# Side-chain changes in an antibody Fv against a YlxR domain-containing protein

The target was a YlxR domain-containing protein from Actinomycetes.

Target sequence: MAETGHLHAVRQPPLHASRRTCVGCRRRDDRSALLRVVALVVEGSAAHAVAVVPDTRERLPGRGAWLHPTADCLAEADRRRAFGRALRVNAALDLSRLREWIEQQ

Starting Fv, numbered sequentially along each chain: VH: QVQLQQSGPRLVRPSQTLSLTCAISGDSVKKKGIKWSWIRQSPSRGLEWLGRTHYKKKWHNDYAVSVKSRITVNPDTSRNQFTLQLNSVTPEDTALYYCARADLEVYDGIFEYWGQGTLVTVSS VL: QSALTQPASVSGSPGQSITISCTGTSSDHQLILLVTWYQQHPDKAPKVLLYYASVRESGVSSRFSGSKSGNTASLTISGLQAEDQADYHCSSSPGTKSIVFGGGTKLTVL

The predicted pose of the binder on its target:
Amino acid sequence: MAETGHLHAVRQPPLHASRRTCVGCRRRDDRSALLRVVALVVEGSAAHAVAVVPDTRERLPGRGAWLHPTADCLAEADRRRAFGRALRVNAALDLSRLREWIEQQ
Amino acid sequence: QVQLQQSGPRLVRPSQTLSLTCAISGDSVKKKGIKWSWIRQSPSRGLEWLGRTHYKKKWHNDYAVSVKSRITVNPDTSRNQFTLQLNSVTPEDTALYYCARADLEVYDGIFEYWGQGTLVTVSS
Amino acid sequence: QSALTQPASVSGSPGQSITISCTGTSSDHQLILLVTWYQQHPDKAPKVLLYYASVRESGVSSRFSGSKSGNTASLTISGLQAEDQADYHCSSSPGTKSIVFGGGTKLTVL
């Protein structure tokens, strides 16, 4: 009954499907070692009404980006302006909540 | 499971110091990523966040502007509790006082756990 | 004055939908993005309903939903029930070192 036993093996994602690239250091790592971050946007908002927040439960809607939750990777992503491109947001991004979250880790 | 148990006097005279204690079980007051707050509620002002303490390499406090000159929030790791001190009280400080816990894992402005509340009356 | 403004009261009949607003000042660019909604029954501590304006806390009925537009976050309660009669509070964090609450809204179910 080898064919019946193999049906469930296809449900598992490939190992590469569980890896993501950190937007800070640009290195690949396991999804479990990375923090998903999302931009919160208010429709019709003034400039600066866009915040990047941690999505620790991976339930926030929209495009996400992945980041090692370290000060170094946050600083590198900020310096390279990587969040705007990865999240496809054309407005100034406030990173203060994400920074505070990372500093508490 | 986390529980917050409040204690302290329920009657305080004007100009004295209001002191309340929040004892923590099921968690540590020094736990990484947790912020411990005092919040009060009155009919005229609704809910007011007063201040908080949290540990990150050392103890940090944040206080609401309205009470900043009179408030101190102190952790006590040996008793696993934190206290509120509000100096120079007036009858306008009469309120139901809560301690509350916010977990930074989600967002530190979200108070999931609350003490039972202590009604403090400031009166002659 | 609070940085978040709520109506003092709202009312509705069983089965209807009602909306409670929470409006921030124009000087705080992030206030509405981070709104938390609480329900408070008499003699009880507040209970979280929604955070980040629209994400439901675990165990909260799908009758509660949130939205944001302009400088206003809104809580909508559909299929209004008698037990929804309570006070509702919004909160947010201006900057990273303080928390503010709206003035609260008393919901009466007629």

All structures and binding effects described here were predicted by computation, and none was measured.

## 1. Light-chain Tyr51 to leucine

Leucine in place of light-chain Tyr51 left computed binding about level with the starting design, which remained the running best. This framework tyrosine had hydrogen-bonded to target Arg57, whereas leucine only grazed target Arg57 and Arg59, so the bond appeared dispensable.

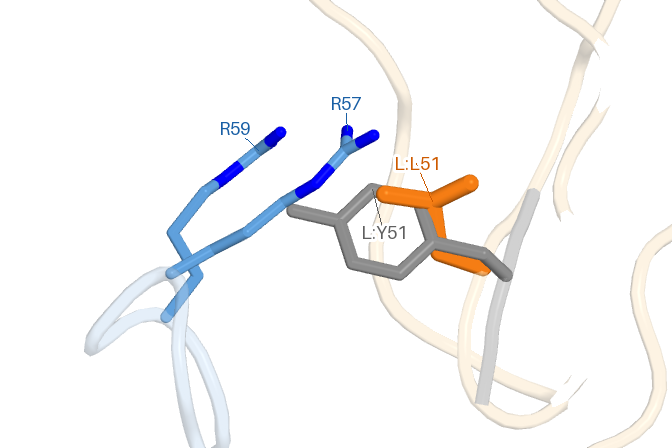
Light-chain Tyr51 (gray) overlaid on the pose with leucine (orange), near target Arg57 and Arg59 (blue). Dashes in these pictures mark polar contacts in a single prediction; some don't hold up in repeat predictions, and the text doesn't count them.

## 2. Light-chain Leu34 to glutamine

Glutamine in place of light-chain Leu34, in CDR-L1, was predicted to destabilize the complex. Both residues rested against target Arg97, and glutamine added a hydrogen bond to it. That bond may not have repaid the cost of stripping water from an amide. Light-chain packing against target His48 and Asp94 also disappeared.

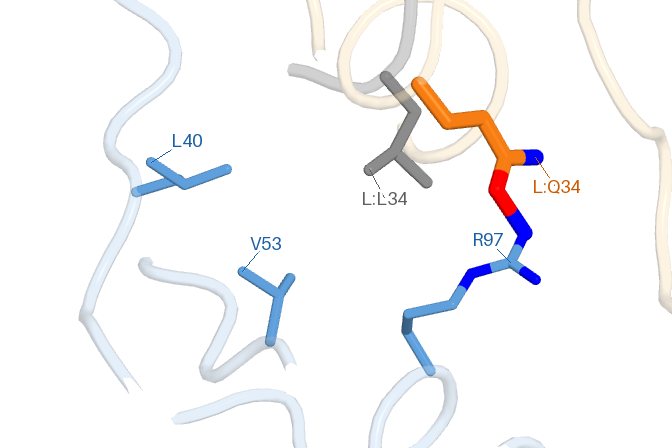
Glutamine in place of light-chain Leu34, with target Leu40, Val53 and Arg97.

## 3. Light-chain Leu33 to glutamate

With glutamate in place of light-chain Leu33, computed binding went down. The new CDR-L1 side chain still lay against target Leu40 and Val42, but these hydrocarbon neighbours probably offered its charge poor compensation for lost water.

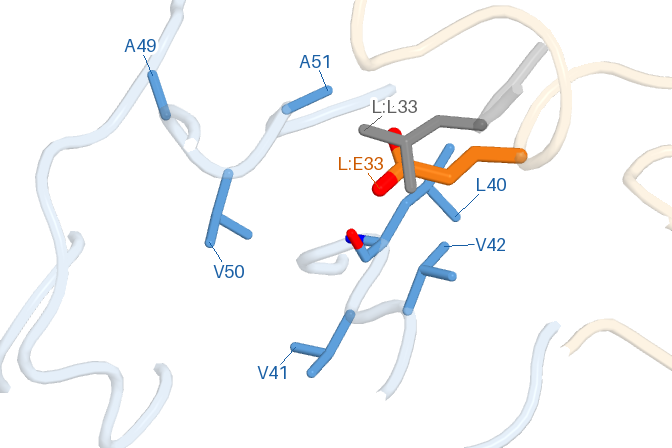
Glutamate in place of light-chain Leu33, beside target Leu40, Val41 and Val42.

## 4. Heavy-chain Glu105 to leucine

Leucine in place of heavy-chain Glu105 improved the modelled interface, and this mutant became the running best. The CDR-H3 residue kept its backbone hydrogen bond to target Thr56 and gained no contact. Removing the charge may have helped, but the contacts alone did not explain the gain.

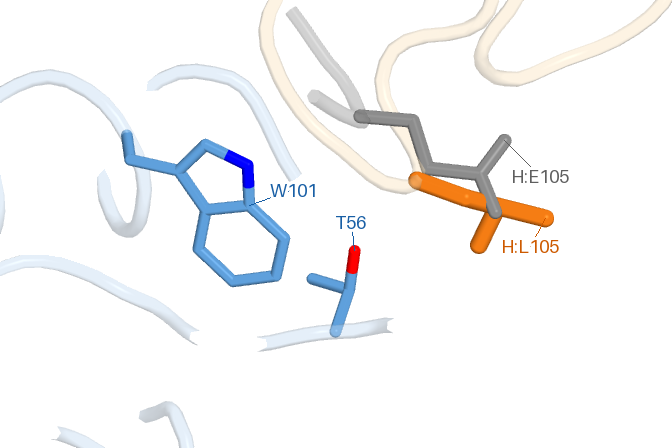
Leucine in place of heavy-chain Glu105, with target Thr56 and Trp101.

## 5. Heavy-chain Glu112 to arginine

Arginine in place of heavy-chain Glu112 sent computed binding sharply down. The CDR-H3 glutamate had formed a salt bridge with target Arg57, while arginine found no lasting partner. Light-chain Glu57 lost its own bridge to that residue, suggesting that the reversed charge disrupted an acidic site holding the target's arginine.

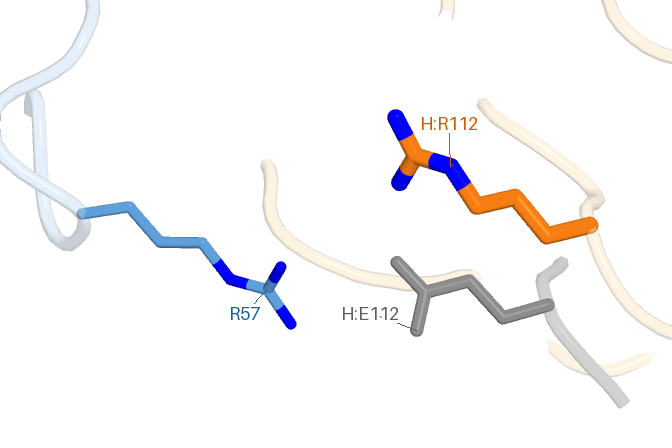
Arginine in place of heavy-chain Glu112, with target Arg57.

## 6. Light-chain Leu34 to glutamate

Glutamate in place of light-chain Leu34 was predicted to destabilize the complex severely. Leucine had leaned on target Arg97, a plausible partner for an acid, yet the mutant could not be placed reliably on the target. Together with the glutamine result, this suggested a preference for a nonpolar side chain.

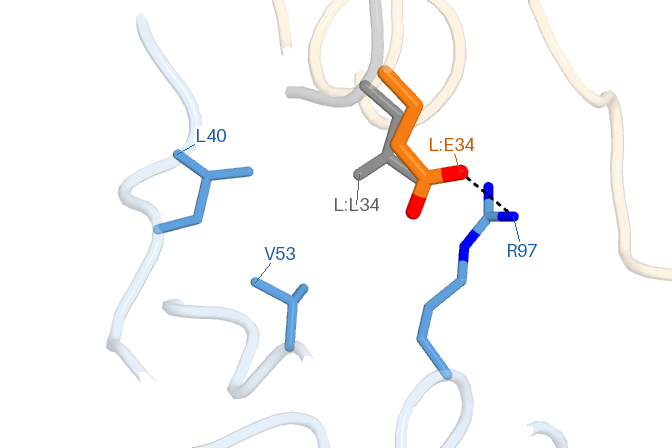
Glutamate in place of light-chain Leu34, with target Leu40, Val53 and Arg97.

## 7. Heavy-chain Leu105 to phenylalanine

With phenylalanine in place of heavy-chain Leu105, computed binding hardly moved. The backbone hydrogen bond to target Thr56 persisted, and added packing against target Arg57 brought no evident benefit. The running best kept leucine.

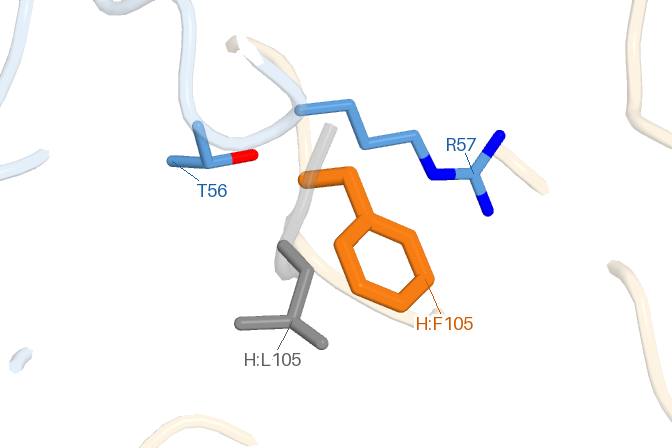
Phenylalanine in place of heavy-chain Leu105, with target Thr56 and Arg57.

## 8. Heavy-chain Tyr107 to valine

Valine in place of heavy-chain Tyr107, in CDR-H3, left the modelled interface about as good as before. Tyrosine had only brushed target Arg97, whereas valine settled against it and target Pro54. Closer packing again did not pay, and tyrosine stayed.

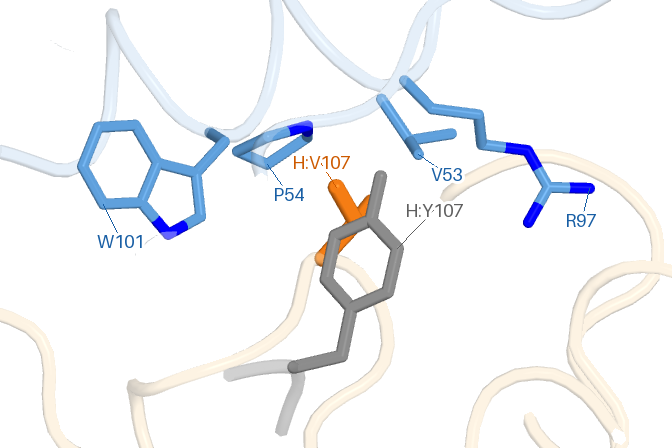
Valine in place of heavy-chain Tyr107, with target Val53, Pro54, Arg97 and Trp101.

## 9. Light-chain Leu33 to arginine

With arginine in place of light-chain Leu33, the modelled interface deteriorated greatly. Leucine had covered target Leu40, Val41 and Val42, but the mutant's position was too uncertain to assign contacts. Since glutamate had also fared poorly, this hydrophobic patch seemed to disfavor either charge.

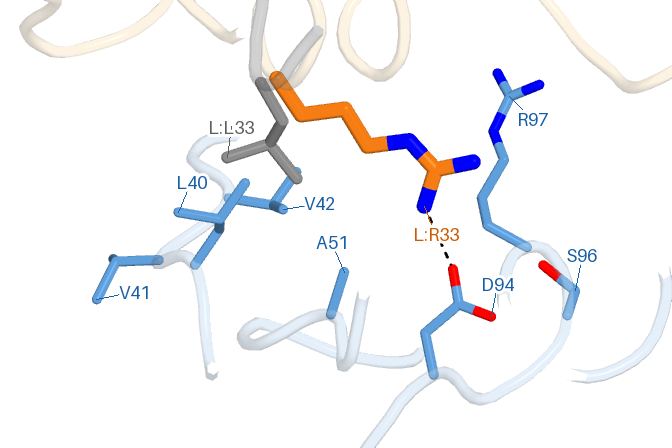
Arginine in place of light-chain Leu33, with target Leu40, Val42, Asp94 and Arg97.

## 10. Light-chain Ile32 to alanine

Alanine in place of light-chain Ile32 was predicted to destabilize the complex strongly. Isoleucine had reached target Val42, while alanine made no stable contact. Light-chain packing against target Leu60 and Arg97 was reduced, and the backbone bond between light-chain Gly70 and target Glu43 vanished. The larger residue may have braced CDR-L1 and its surroundings.

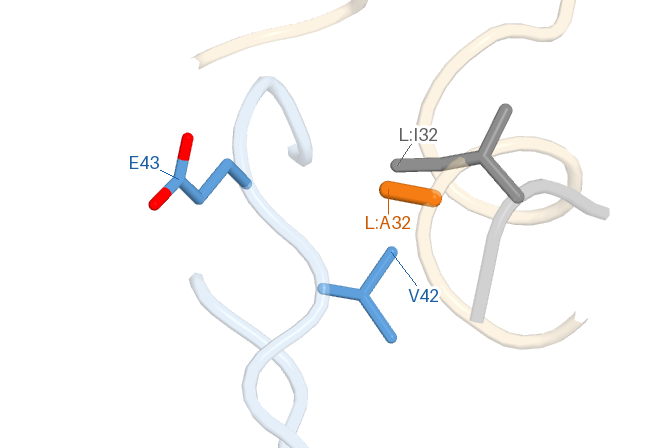
Alanine in place of light-chain Ile32, with target Val42 and Glu43.

## 11. Light-chain Pro94 to valine

With valine in place of light-chain Pro94, computed binding went up substantially, and the change joined the running best. Both residues merely skimmed target Arg97, so the effect of this CDR-L3 change was probably indirect.

Heavy-chain Leu105 gained packing and a backbone hydrogen bond with target Trp101, while heavy-chain Leu104 lost its bond to that tryptophan and met target Glu100. Light-chain Gly70 and Ser93 lost backbone bonds to the target. Removing proline's rigid ring may have let neighbouring CDR-H3 seat differently.

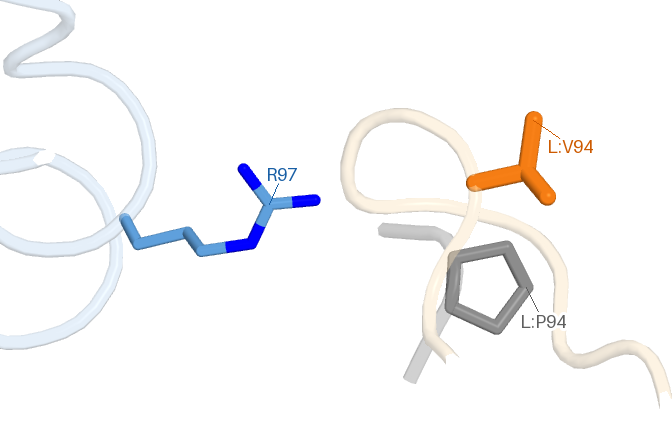
Valine in place of light-chain Pro94, with target Arg97.

## 12. Heavy-chain Leu105 to phenylalanine

Phenylalanine in place of heavy-chain Leu105, now alongside light-chain Val94, made the modelled interface deteriorate sharply. The bond to target Thr56 survived, but leucine's packing and backbone bond with target Trp101 were lost. Leucine had lacked those contacts when this change was neutral, which probably explained why it now cost so much.

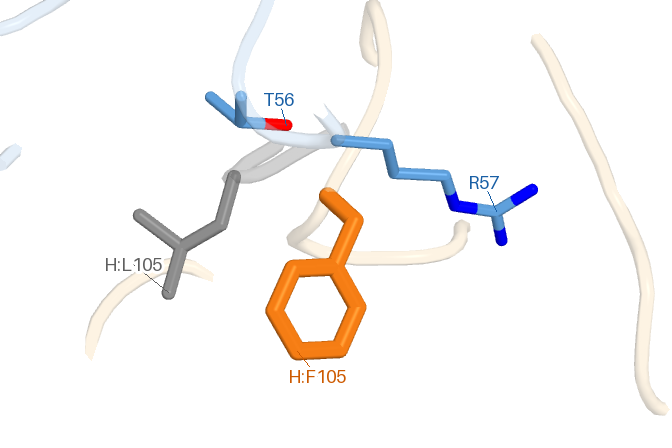
Heavy-chain Leu105 overlaid on the pose with phenylalanine, near target Thr56 and Arg57.

## 13. Light-chain Leu33 to alanine

Alanine in place of light-chain Leu33 was predicted to stabilize the complex and was carried into the running best. Leucine had touched target Leu40, Val41, Val42, Ala49 and Val50, whereas alanine reached only Leu40. However, light-chain Gln30 gained packing against target Ala51, as did light-chain Leu34 against target Leu40, and heavy-chain Leu104 recovered its bond to target Trp101. A small, uncharged residue perhaps let its neighbours approach more closely.

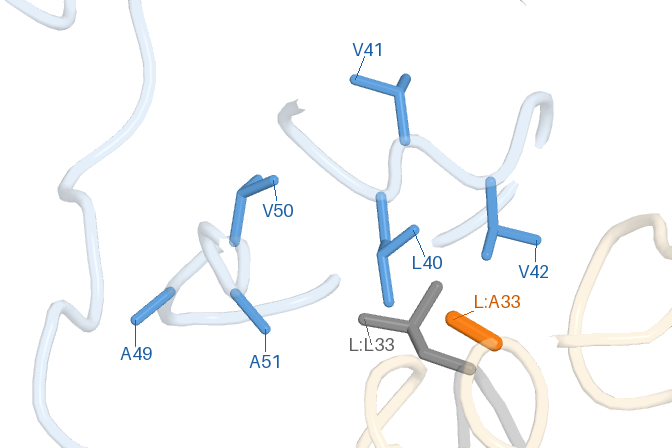
Alanine in place of light-chain Leu33, with target Leu40 to Val42 and Ala49 to Ala51.

## 14. Heavy-chain Glu112 to glycine

Glycine in place of heavy-chain Glu112 brought computed binding down. Glutamate had by then made only glancing contact with target Arg57, and glycine held no steady contact. Heavy-chain Leu104 and Leu105 also lost interactions, so glutamate may have supported the loop's shape as well as supplying a favorable charge.

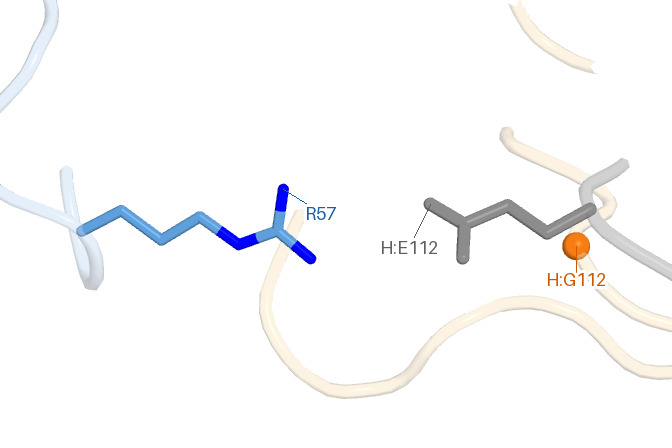
Glycine in place of heavy-chain Glu112, with target Arg57.

## 15. Heavy-chain Lys35 to tyrosine

Tyrosine in place of heavy-chain Lys35, in CDR-H1, left computed binding essentially unchanged. A salt bridge with target Glu100 gave way to packing and a hydrogen bond with target Gln104. The exchange appeared roughly even, and lysine was retained.

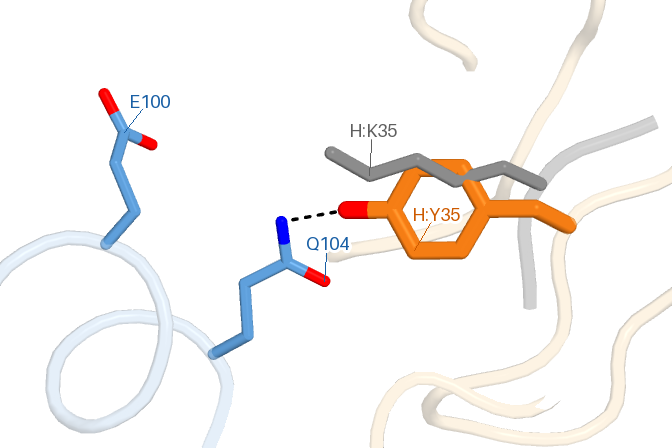
Tyrosine in place of heavy-chain Lys35, with target Glu100 and Gln104.

## 16. Heavy-chain Leu105 to aspartate

Aspartate in place of heavy-chain Leu105 was predicted to destabilize the complex greatly. It formed a salt bridge with target Arg57 but gave up packing against target Thr56 and Trp101. The Fv shifted, breaking the bridges from heavy-chain Lys35 and Lys56 to target Glu100 and Glu103, respectively. Like the original glutamate, this acid seemed less suitable than leucine.

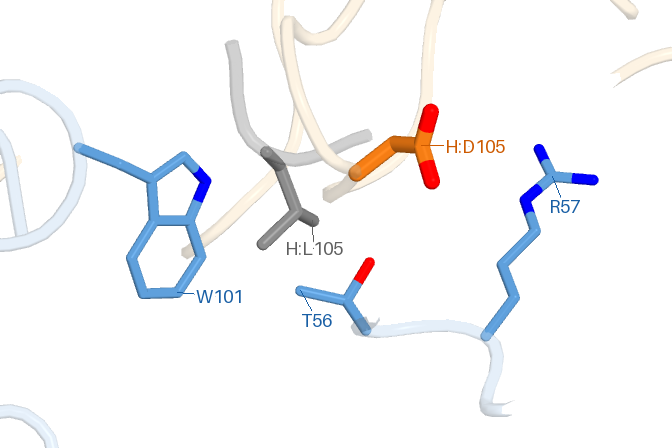
Aspartate in place of heavy-chain Leu105, with target Thr56, Arg57 and Trp101.

## 17. Heavy-chain Lys32 to tyrosine

With tyrosine in place of heavy-chain Lys32, computed binding went down steeply. The CDR-H1 lysine had lain along target Gln104 and Gln105, hydrogen-bonding to the latter's backbone. Tyrosine kept only the Gln104 packing, and the CDR-H3 backbone bonds to target Trp101 disappeared. A flexible, positive side chain probably suited this end of the target better than a rigid ring.

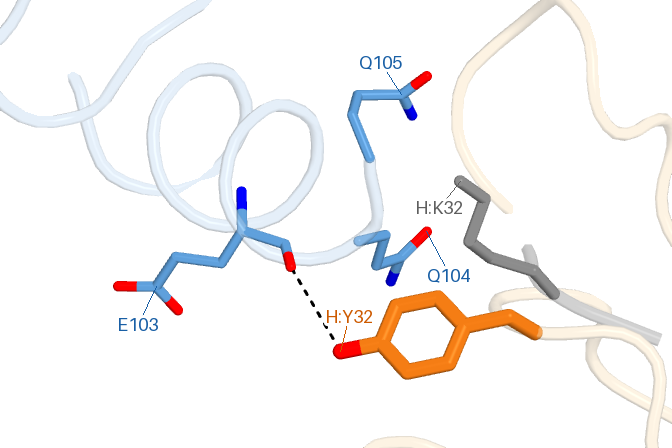
Tyrosine in place of heavy-chain Lys32, with target Glu103, Gln104 and Gln105.

## The best design and what the target wants

The overall best carried leucine in place of heavy-chain Glu105, valine in place of light-chain Pro94 and alanine in place of light-chain Leu33. Its computed binding was far above that of the starting design, and its interface was modelled with confidence.

Final Fv: VH: QVQLQQSGPRLVRPSQTLSLTCAISGDSVKKKGIKWSWIRQSPSRGLEWLGRTHYKKKWHNDYAVSVKSRITVNPDTSRNQFTLQLNSVTPEDTALYYCARADLLVYDGIFEYWGQGTLVTVSS VL: QSALTQPASVSGSPGQSITISCTGTSSDHQLIALVTWYQQHPDKAPKVLLYYASVRESGVSSRFSGSKSGNTASLTISGLQAEDQADYHCSSSVGTKSIVFGGGTKLTVL

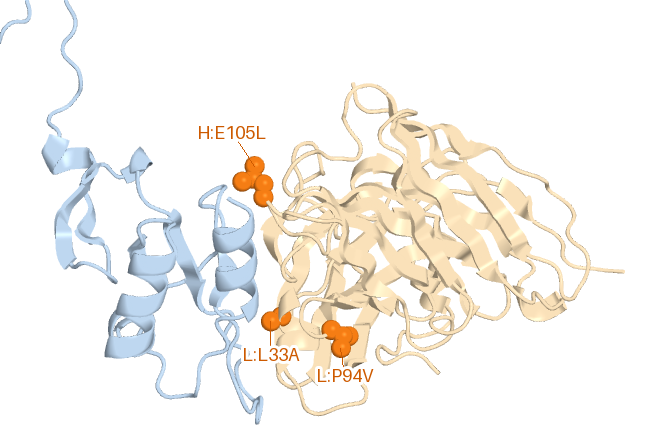
The final complex, with the target pale blue, the Fv pale orange and the changed side chains as orange spheres.

On the heavy chain, the predictions favored leucine at 105 against target Thr56 and Trp101, lysine at 32 beside target Gln104 and Gln105, and glutamate at 112 near target Arg57. Position 35 tolerated tyrosine, and 107 tolerated valine.

On the light chain, they favored nonpolar residues of particular sizes: isoleucine at 32, a small alanine at 33 against target Leu40, and leucine at 34 against target Leu40 and Arg97. Valine was preferred to proline at 94, apparently for its effect on neighbouring loops.

The predictions argued against charge at light-chain 33, polar residues at light-chain 34, and trimming light-chain 32 to alanine. They also disfavored tyrosine at heavy-chain 32, removing or reversing the charge at heavy-chain 112, and acids at heavy-chain 105, where phenylalanine too was costly once leucine had engaged target Trp101.